Target, a lysozyme inhibitor LprI family protein from Marinobacter: MNICTGEMLKFYEEQLSRLYLVQMNHLQTESRKTLFREAQNAWESFRDKDCLYSVGKRENSGSIWPAAQNACLAERTKSRVEQLEAYVACRENGCPY

Starting minibinder: SEIERRLRQAFDDFLRDLAKVVEQSRRDYERLADAARRRGLSPEELERRASELTELFAIRVMRAQRDLQVEIGKIIRDALAQQ

The two are predicted to dock like this:
């Protein structure tokens, strides 16, 4: 029995949301908040489209599609979580804030 | 047994991952302490930055724990499939 890939995706999305709020609350200006929000939105759109392209559409993949799609999304989200961890850890000169 | 070996390995990997997380957190707090000394951070700013590091530590610990749970699930699932 497979570990549910939807549960893995949800787990990483929750971690991402927590880190997003930490970084957003830290940013001092609306300009920086807008840049970060736009970057996050663009990343999410890229993730969704890239996983759709790389895994294929539901009608072409049969019964394994939900697990394969969610696994792709989870891996991409895990990578993004690690990037946001680096943002939150960076509070010195030269950091992206 | 093979199950025992795999479980032992899974917990050893967890301990290794957790040790890395703890070391990262220690270094993060050391950097905060150094910044507070050099810049004279207000109590409010110090508390806010410490809260950020606590959240970062919690997130990393939760991920290490989740990775262990996933691996244990695989080991149990594989053992039941051999029945």
């Amino acid at each position: 029995m497979n570990i549910c890939t939807g549960e893995m995706l949800k787990f990483y999305e929750e971690q991402l949301s927590r880190l997003y709020l930490v970084q957003m609350n830290h940013l001092q200006t609306e300009s920086r908040k807008t840049l970060f929000r736009e970057a996050q939105n663009a990343w999410e759109s890229f993730r969704d489209k890239d996983c759709l392209y790389s895994v294929g559409k539901r009608e072409n993949s049969g019964s394994i599609w939900p697990a394969a799609q969610n696994a792709c999304l989870a891996e991409r989200t895990k990578s993004r979580v690690e990037q946001l961890e680096a943002y939150v850890a960076c509070r010195e000169n030269g950091c992206p804030y | 047994s093979e199950i025992e070996r795999r479980l032992r390995q899974a917990f050893d990997d967890f301990l290794r991952d957790l040790a890395k997380v703890v070391e990262q957190s220690r270094r993060d707090y050391e950097r905060l302490a150094d910044a507070a000394r050099r810049r004279g951070l207000s109590p409010e700013e110090l508390e806010r930055r410490a809260s950020e590091l606590t959240e970062l530590f919690a997130i990393r610990v939760m991920r290490a724990q989740r990775d262990l749970q996933v691996e244990i699930g695989k080991i149990i699932r594989d053992a039941l499939a051999q029945q």

All structures and binding effects here are predicted by computer, not measured in a laboratory.

## Trial 1

Q: On the binder's second helix, I59 packs against target Q15, R18 and L19 and makes a backbone hydrogen bond with Q15. What does I59N do?

A: Predicted binding is greatly reduced, and no reliable bound arrangement emerges. Polar asparagine probably cannot replace isoleucine's hydrophobic packing. The starting design remains the current lead.

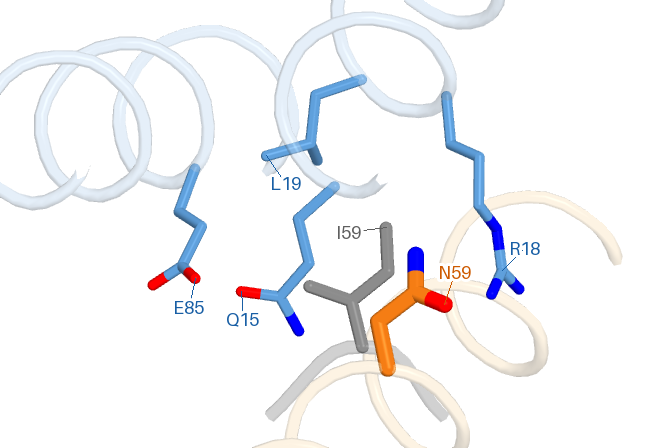
I59N, overlaid on the earlier pose, with the old side chain gray, the new one orange, and target Q15, R18 and L19 blue. Each close-up shows one of several predicted models, with close polar atoms joined by dashes; some don't hold up in repeat predictions, and the text doesn't count them.

## Trial 2

Q: Farther along that helix, R66 rests on target F11 and V70 on target I3. What follows from R66Q and V70W?

A: Predicted binding is improved, and this becomes the current lead. Q66 keeps the F11 contact, while W70 lies against target M8, F11 and Y12. A broad ring plausibly suits that hydrophobic patch, though neither change is tested alone.

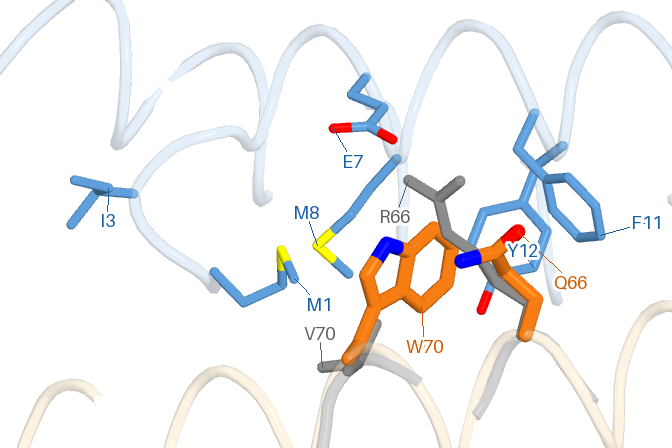
V70W and R66Q near target M8, F11 and Y12.

## Trial 3

Q: Binder L56 contacts target E85 and A89, and R60 forms a salt bridge with E85. How do L56H and R60Q fare?

A: The predicted effect is negative. The binder sits differently, and neither new residue holds a steady contact, suggesting that lost packing, lost charge pairing or both matter.

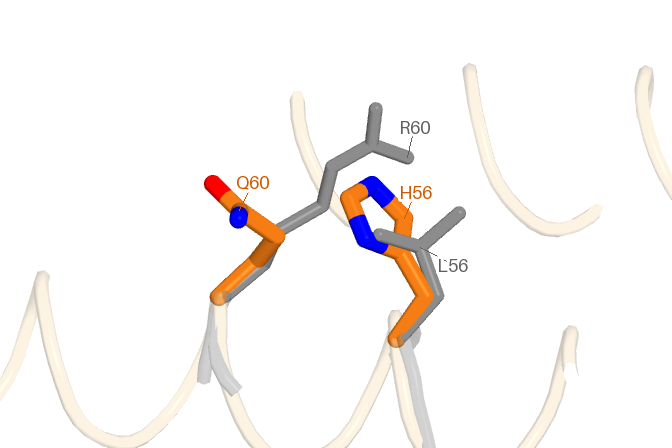
L56H and R60Q, with the old binder overlaid on the new pose.

## Trial 4

Q: Binder E52 pairs with target R91 and touches V22, R60 pairs with target E85, M62 grazes target F11, Q15 and R18, and Q66 meets F11. What about E52D, R60L, M62K and Q66N?

A: Predicted binding is reduced. The salt bridges at 52 and 60 disappear, K62 brings positive charge near target R18, and W70 leaves target F11 and Y12. Any of these could outweigh a new bridge from binder R31 to target E92.

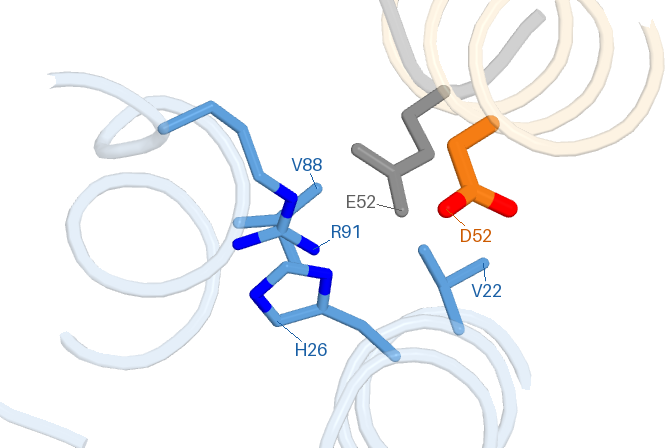
E52D near target V22 and R91.

## Trial 5

Q: Binder E55 bridges to target R18 and Q66 touches target F11, while R38 (first helix) and G73 skim target E92 and M1, respectively. What comes of R38Q, E55D, Q66E and G73M?

A: The predicted effect is strongly negative. D55 and E66 preserve their contacts, but W70 loses target F11 and Y12, and binder R63 loses a hydrogen bond to target Q15. These indirect losses may contribute.

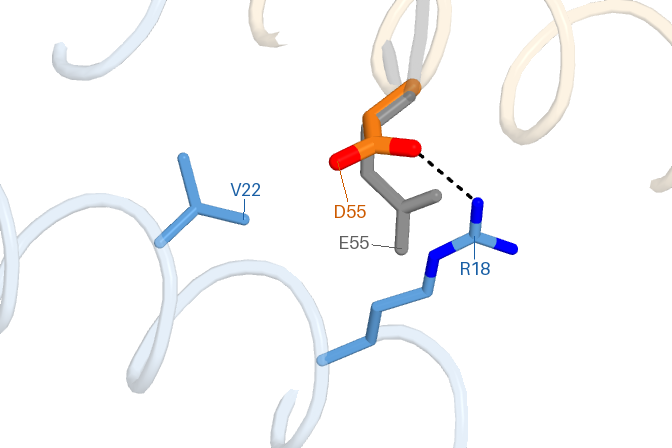
E55D beside target R18 and V22.

## Trial 6

Q: Binder R49 only brushes target R91, whereas R60 pairs with target E85. What happens with R49N and R60S?

A: The pair reduces predicted binding. N49 has no steady partner, and S60 hydrogen-bonds to E85, probably a poor substitute for a salt bridge. Binder R63 also slips off target F11 and Y12.

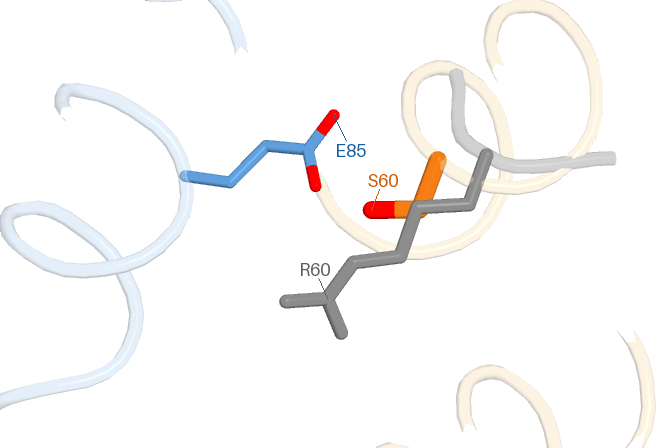
R60S beside target E85.

## Trial 7

Q: Binder R31 lies at the edge of target E92, R49 and E52 are by target R91, and R60 bridges to target E85. What do R31E, R49K, E52K and R60M do?

A: Predicted binding is sharply reduced, with no dependable pose. Both charge reversals would bring like charges together, and methionine cannot form a salt bridge, so there are several plausible causes.

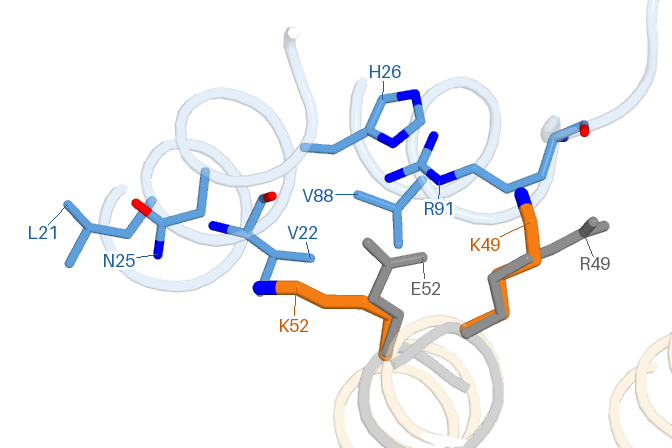
E52K and R49K, overlaid on the earlier pose, near target V22 and R91.

## Trial 8

Q: Binder R31, R39 and M62 lightly touch target E92, N93 and the F11 region, respectively, and E52 pairs with target R91. What about R31L, R39E, E52W and M62N?

A: The predicted effect is large and negative. W52 lies on target V22 and H26, and N62 on F11, but L31 and E39 find no steady partners. Added bulk may not repay the lost polar link to R91.

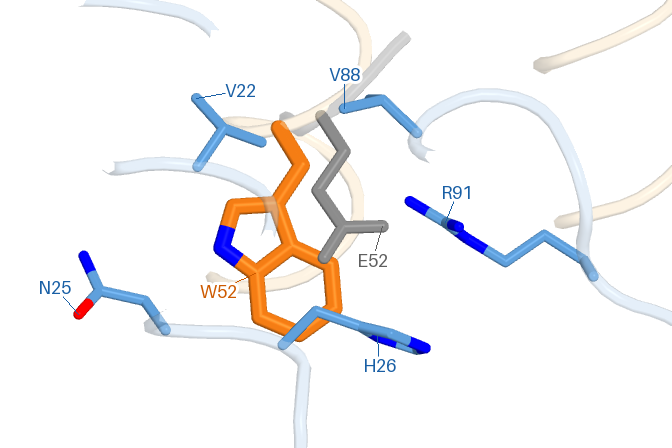
E52W near target V22, H26 and R91.

## Trial 9

Q: Binder E55 forms a salt bridge with target R18. How does E55W compare?

A: Predicted binding is reduced. W55 spreads over target R18, L19 and V22, while binder E52 loses V22 and I59 loses R18. The ring seems to crowd its neighbors as well as giving up the charge pair.

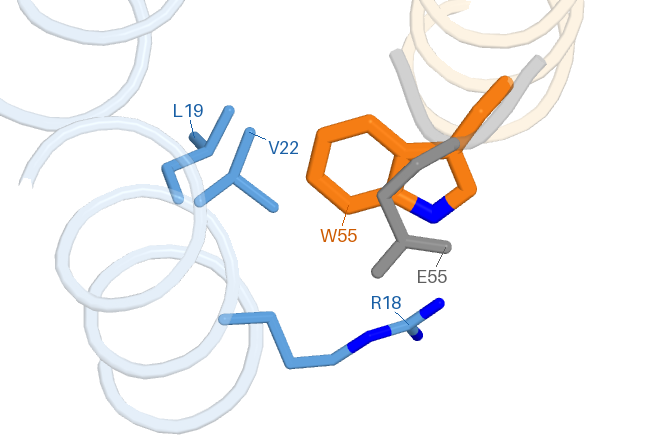
W55 from the E55W change, beside target R18, L19 and V22.

## Trial 10

Q: Binder I59 nestles against target Q15, R18 and L19, while D28, R31 and M62 graze target A89, E92 and the F11 region, respectively. What follows from D28Y, R31Y, I59W and M62T?

A: The predicted effect is heavily negative, and the binder's placement becomes uncertain. Tryptophan may be too large at 59, although the other changes could share responsibility.

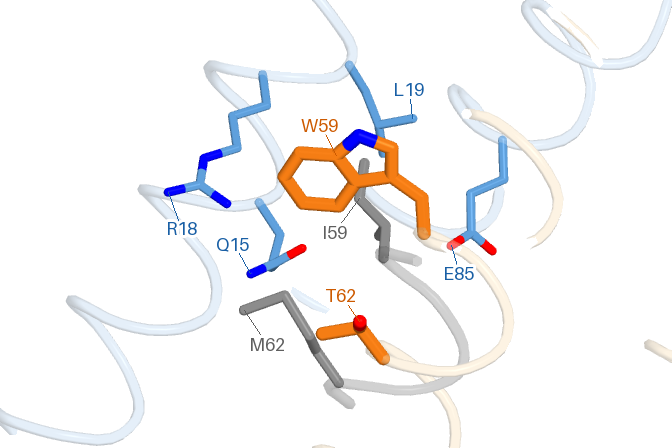
I59W and M62T near target Q15, R18 and L19.

## Trial 11

Q: Binder E55 pairs with target R18 and R60 with target E85, while D28 and M62 are marginal contacts. What do D28E, E55R, R60D and M62L do?

A: Predicted binding is greatly reduced, with no trustworthy complex. Repulsion is a likely reason, since arginine would now face R18 and aspartate would face E85.

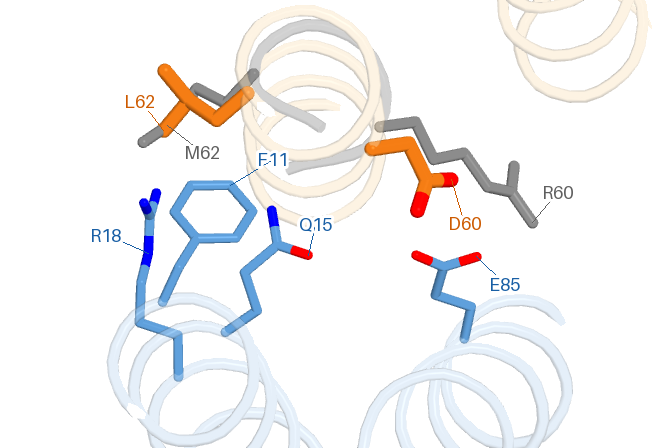
M62L and R60D, overlaid on the earlier pose, near target F11, R18 and E85.

## Trial 12

Q: Binder G73 hardly reaches target M1. What does G73I do?

A: Predicted binding is essentially unchanged. I73 makes no lasting contact, so it probably lies outside the useful interface. The trial 2 design remains the current lead.

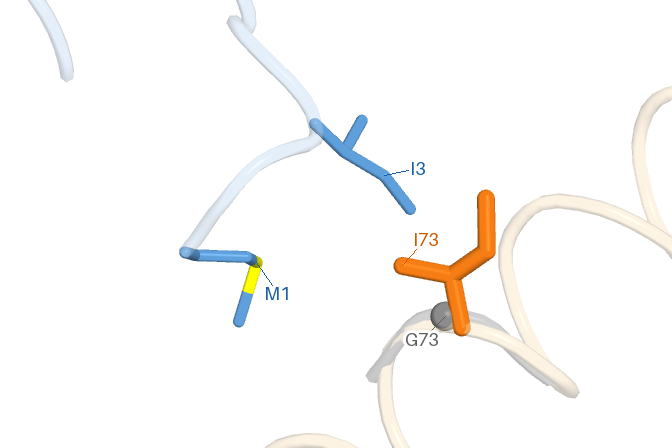
G73I near target M1 and I3.

## Trial 13

Q: Binder E52 engages target V22 and R91, and L56 rests on target E85 and A89. How do E52L and L56F fare?

A: The predicted effect is strongly negative, and no convincing pose is found. Leucine cannot hydrogen-bond to R91, and phenylalanine may overfill the space at 56.

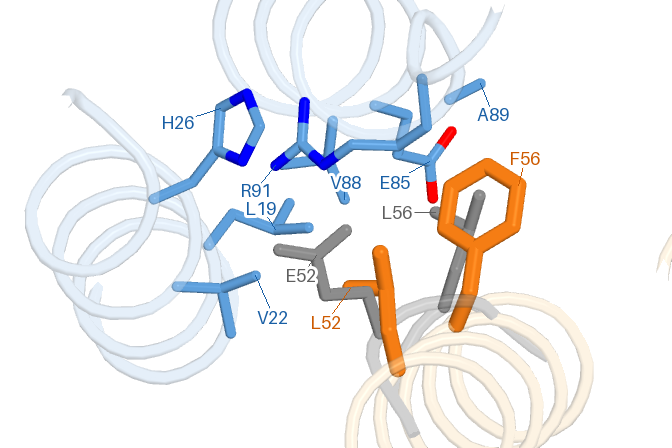
L56F and E52L near target V22, E85, A89 and R91.

## Trial 14

Q: Binder R49 and A58 just skim target R91 and R18, respectively. What comes of R49I and A58M?

A: Predicted binding stays about the same, and neither change is kept. I49 packs against R91 and binder R31 bridges to target E92, while M58 finds no steady partner. The contacts do not explain why these gains bring no benefit.

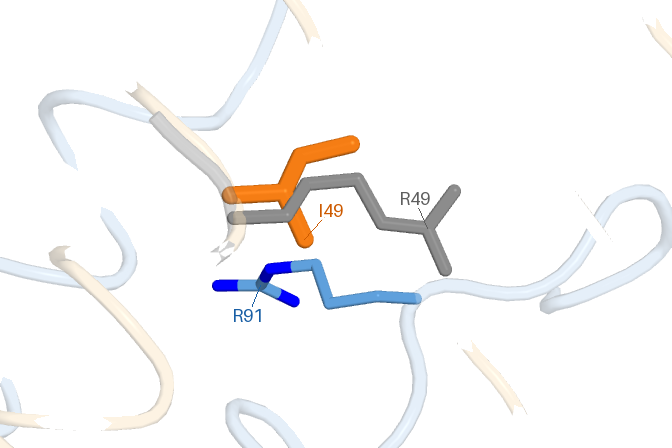
R49I beside target R91.

## Trial 15

Q: Binder Y29 has no steady target contact, and E52 pairs with target R91. M62 grazes target F11, Q15 and R18, and R77 target M1, N2 and I3. What about Y29F, E52Q, M62Q and R77L?

A: Predicted binding is improved, and all four changes enter the current lead. Q52 still touches target V22 and hydrogen-bonds to R91, so a negative charge appears dispensable there. Q62 packs on F11 and hydrogen-bonds to Q15 and R18, L77 meets N2, and F29 stays off the target. Glutamine's reach and polar tip may help, but no change can be singled out.

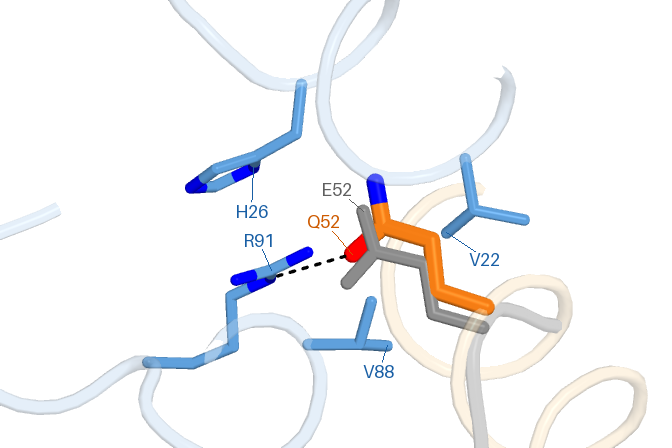
E52Q near target V22 and R91.

## Trial 16

Q: Binder R63 lies on target F11 and Y12, hydrogen-bonds to Q15 and bridges to E85, while D28 brushes target A89. What do D28Q and R63F do?

A: Predicted binding is sharply reduced. Q28 remains marginal. F63 touches target F11, Y12, Q15, K78 and V81 but lacks arginine's polar bonds, and binder I59 loses Q15. Wider packing apparently cannot replace that network.

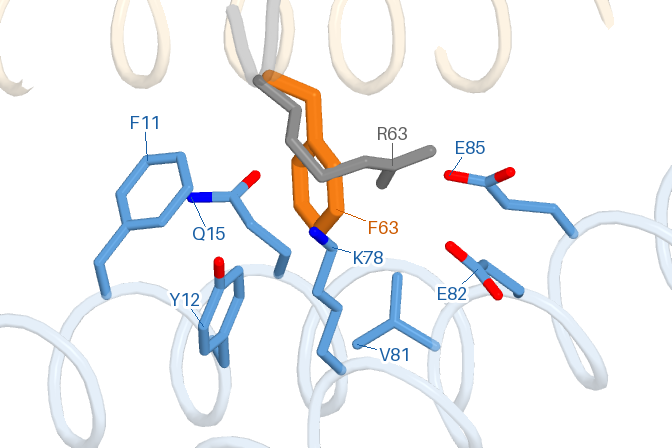
R63F among target F11, Y12, Q15 and E85.

## Trial 17

Q: Binder E55 contacts target R18 and V22, I59 sits on target Q15, R18 and L19, and R49 and D67 graze the target's R91 loop and Y12, respectively. What follows from R49K, E55D, I59P and D67L?

A: The predicted effect is very negative, leaving no reliable pose. Proline tends to break helices, making it a suspect, though it is not tested alone.

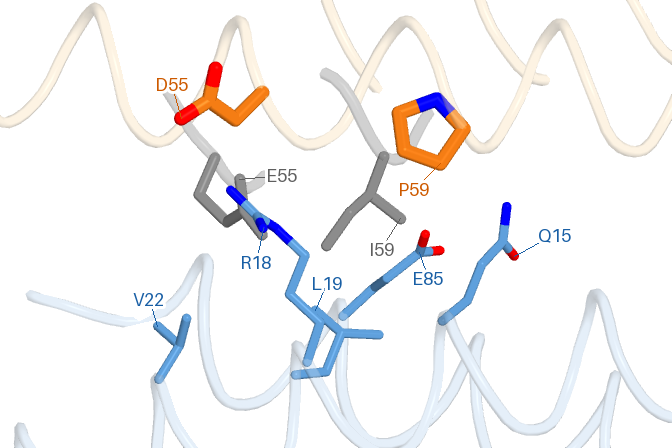
I59P and E55D, overlaid on the earlier pose, near target Q15, R18 and L19.

## Trial 18

Q: Binder D67 makes only slight contact with target Y12. What does D67E do?

A: The predicted effect is positive, giving a new current lead. E67 hydrogen-bonds to Y12 and forms a salt bridge with target K78, probably because the extra methylene brings its carboxylate within reach. The binder's first helix also gains contacts with target A89, E92 and N93.

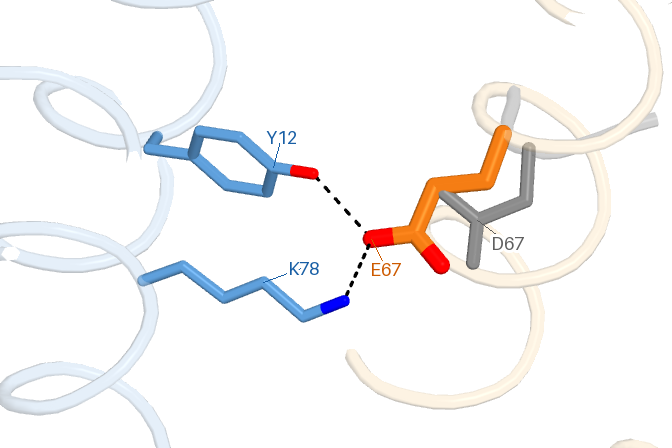
D67E beside target Y12 and K78.

## Trial 19

Q: Binder W70 covers target M8, F11 and Y12. How does W70Y compare?

A: Predicted binding is reduced, so W70 stays. Y70 keeps M8 but trades F11 and Y12 for target I3 and C4, and binder Q62 loses its hydrogen bond to target Q15. The smaller ring seems unable to span the same patch.

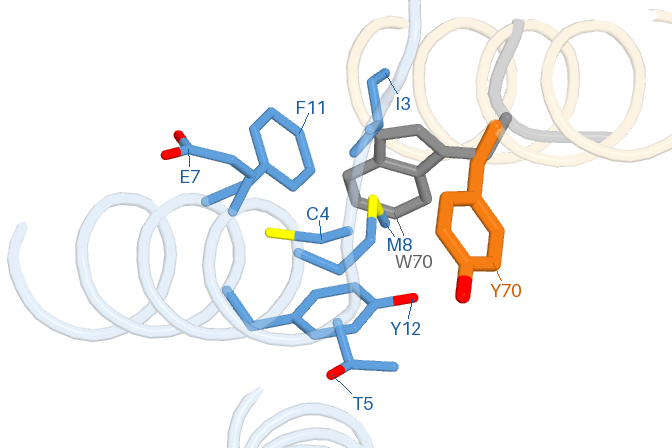
W70Y near target I3, M8, F11 and Y12.

## What the target wants

The best design comes from trial 18. It carries Y29F, E52Q, M62Q, R66Q, D67E, V70W and R77L, and its predicted binding is greatly improved over the start, with a confidently modelled interface.

Final sequence: SEIERRLRQAFDDFLRDLAKVVEQSRRDFERLADAARRRGLSPEELERRASQLTELFAIRVQRAQQELQWEIGKIILDALAQQ

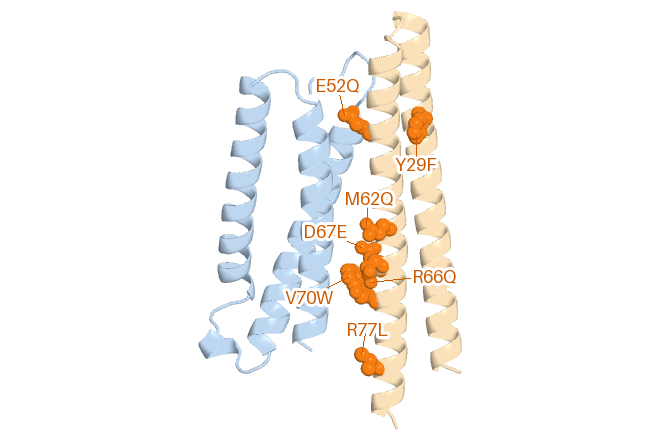
The final complex, with the target pale blue, the binder pale orange and the changed side chains as orange spheres.

The predictions favor an interface carried mainly by the binder's second helix. Its hydrophobic anchors are L56 against target E85, V88 and A89, I59 against target Q15, R18 and L19, and W70 across target M8, F11 and Y12. Moderate aliphatic side chains appear to suit 56 and 59, and a broad aromatic ring suits 70.

Around these anchors, the predictions favor long polar side chains matched to their partners: binder E55 for target R18, R60 and R63 for target E85, and E67 for target Y12 and K78. Glutamine is accommodated at 52 by target R91, at 62 by target Q15 and R18, and at 66 by target F11. The evidence is most direct at 55, 59, 67 and 70, where single changes were tried.

The predictions argue against a polar residue at 59, like charges facing target R18, E85 or R91, and trading polar bonds for aromatic bulk at 52, 55 or 63.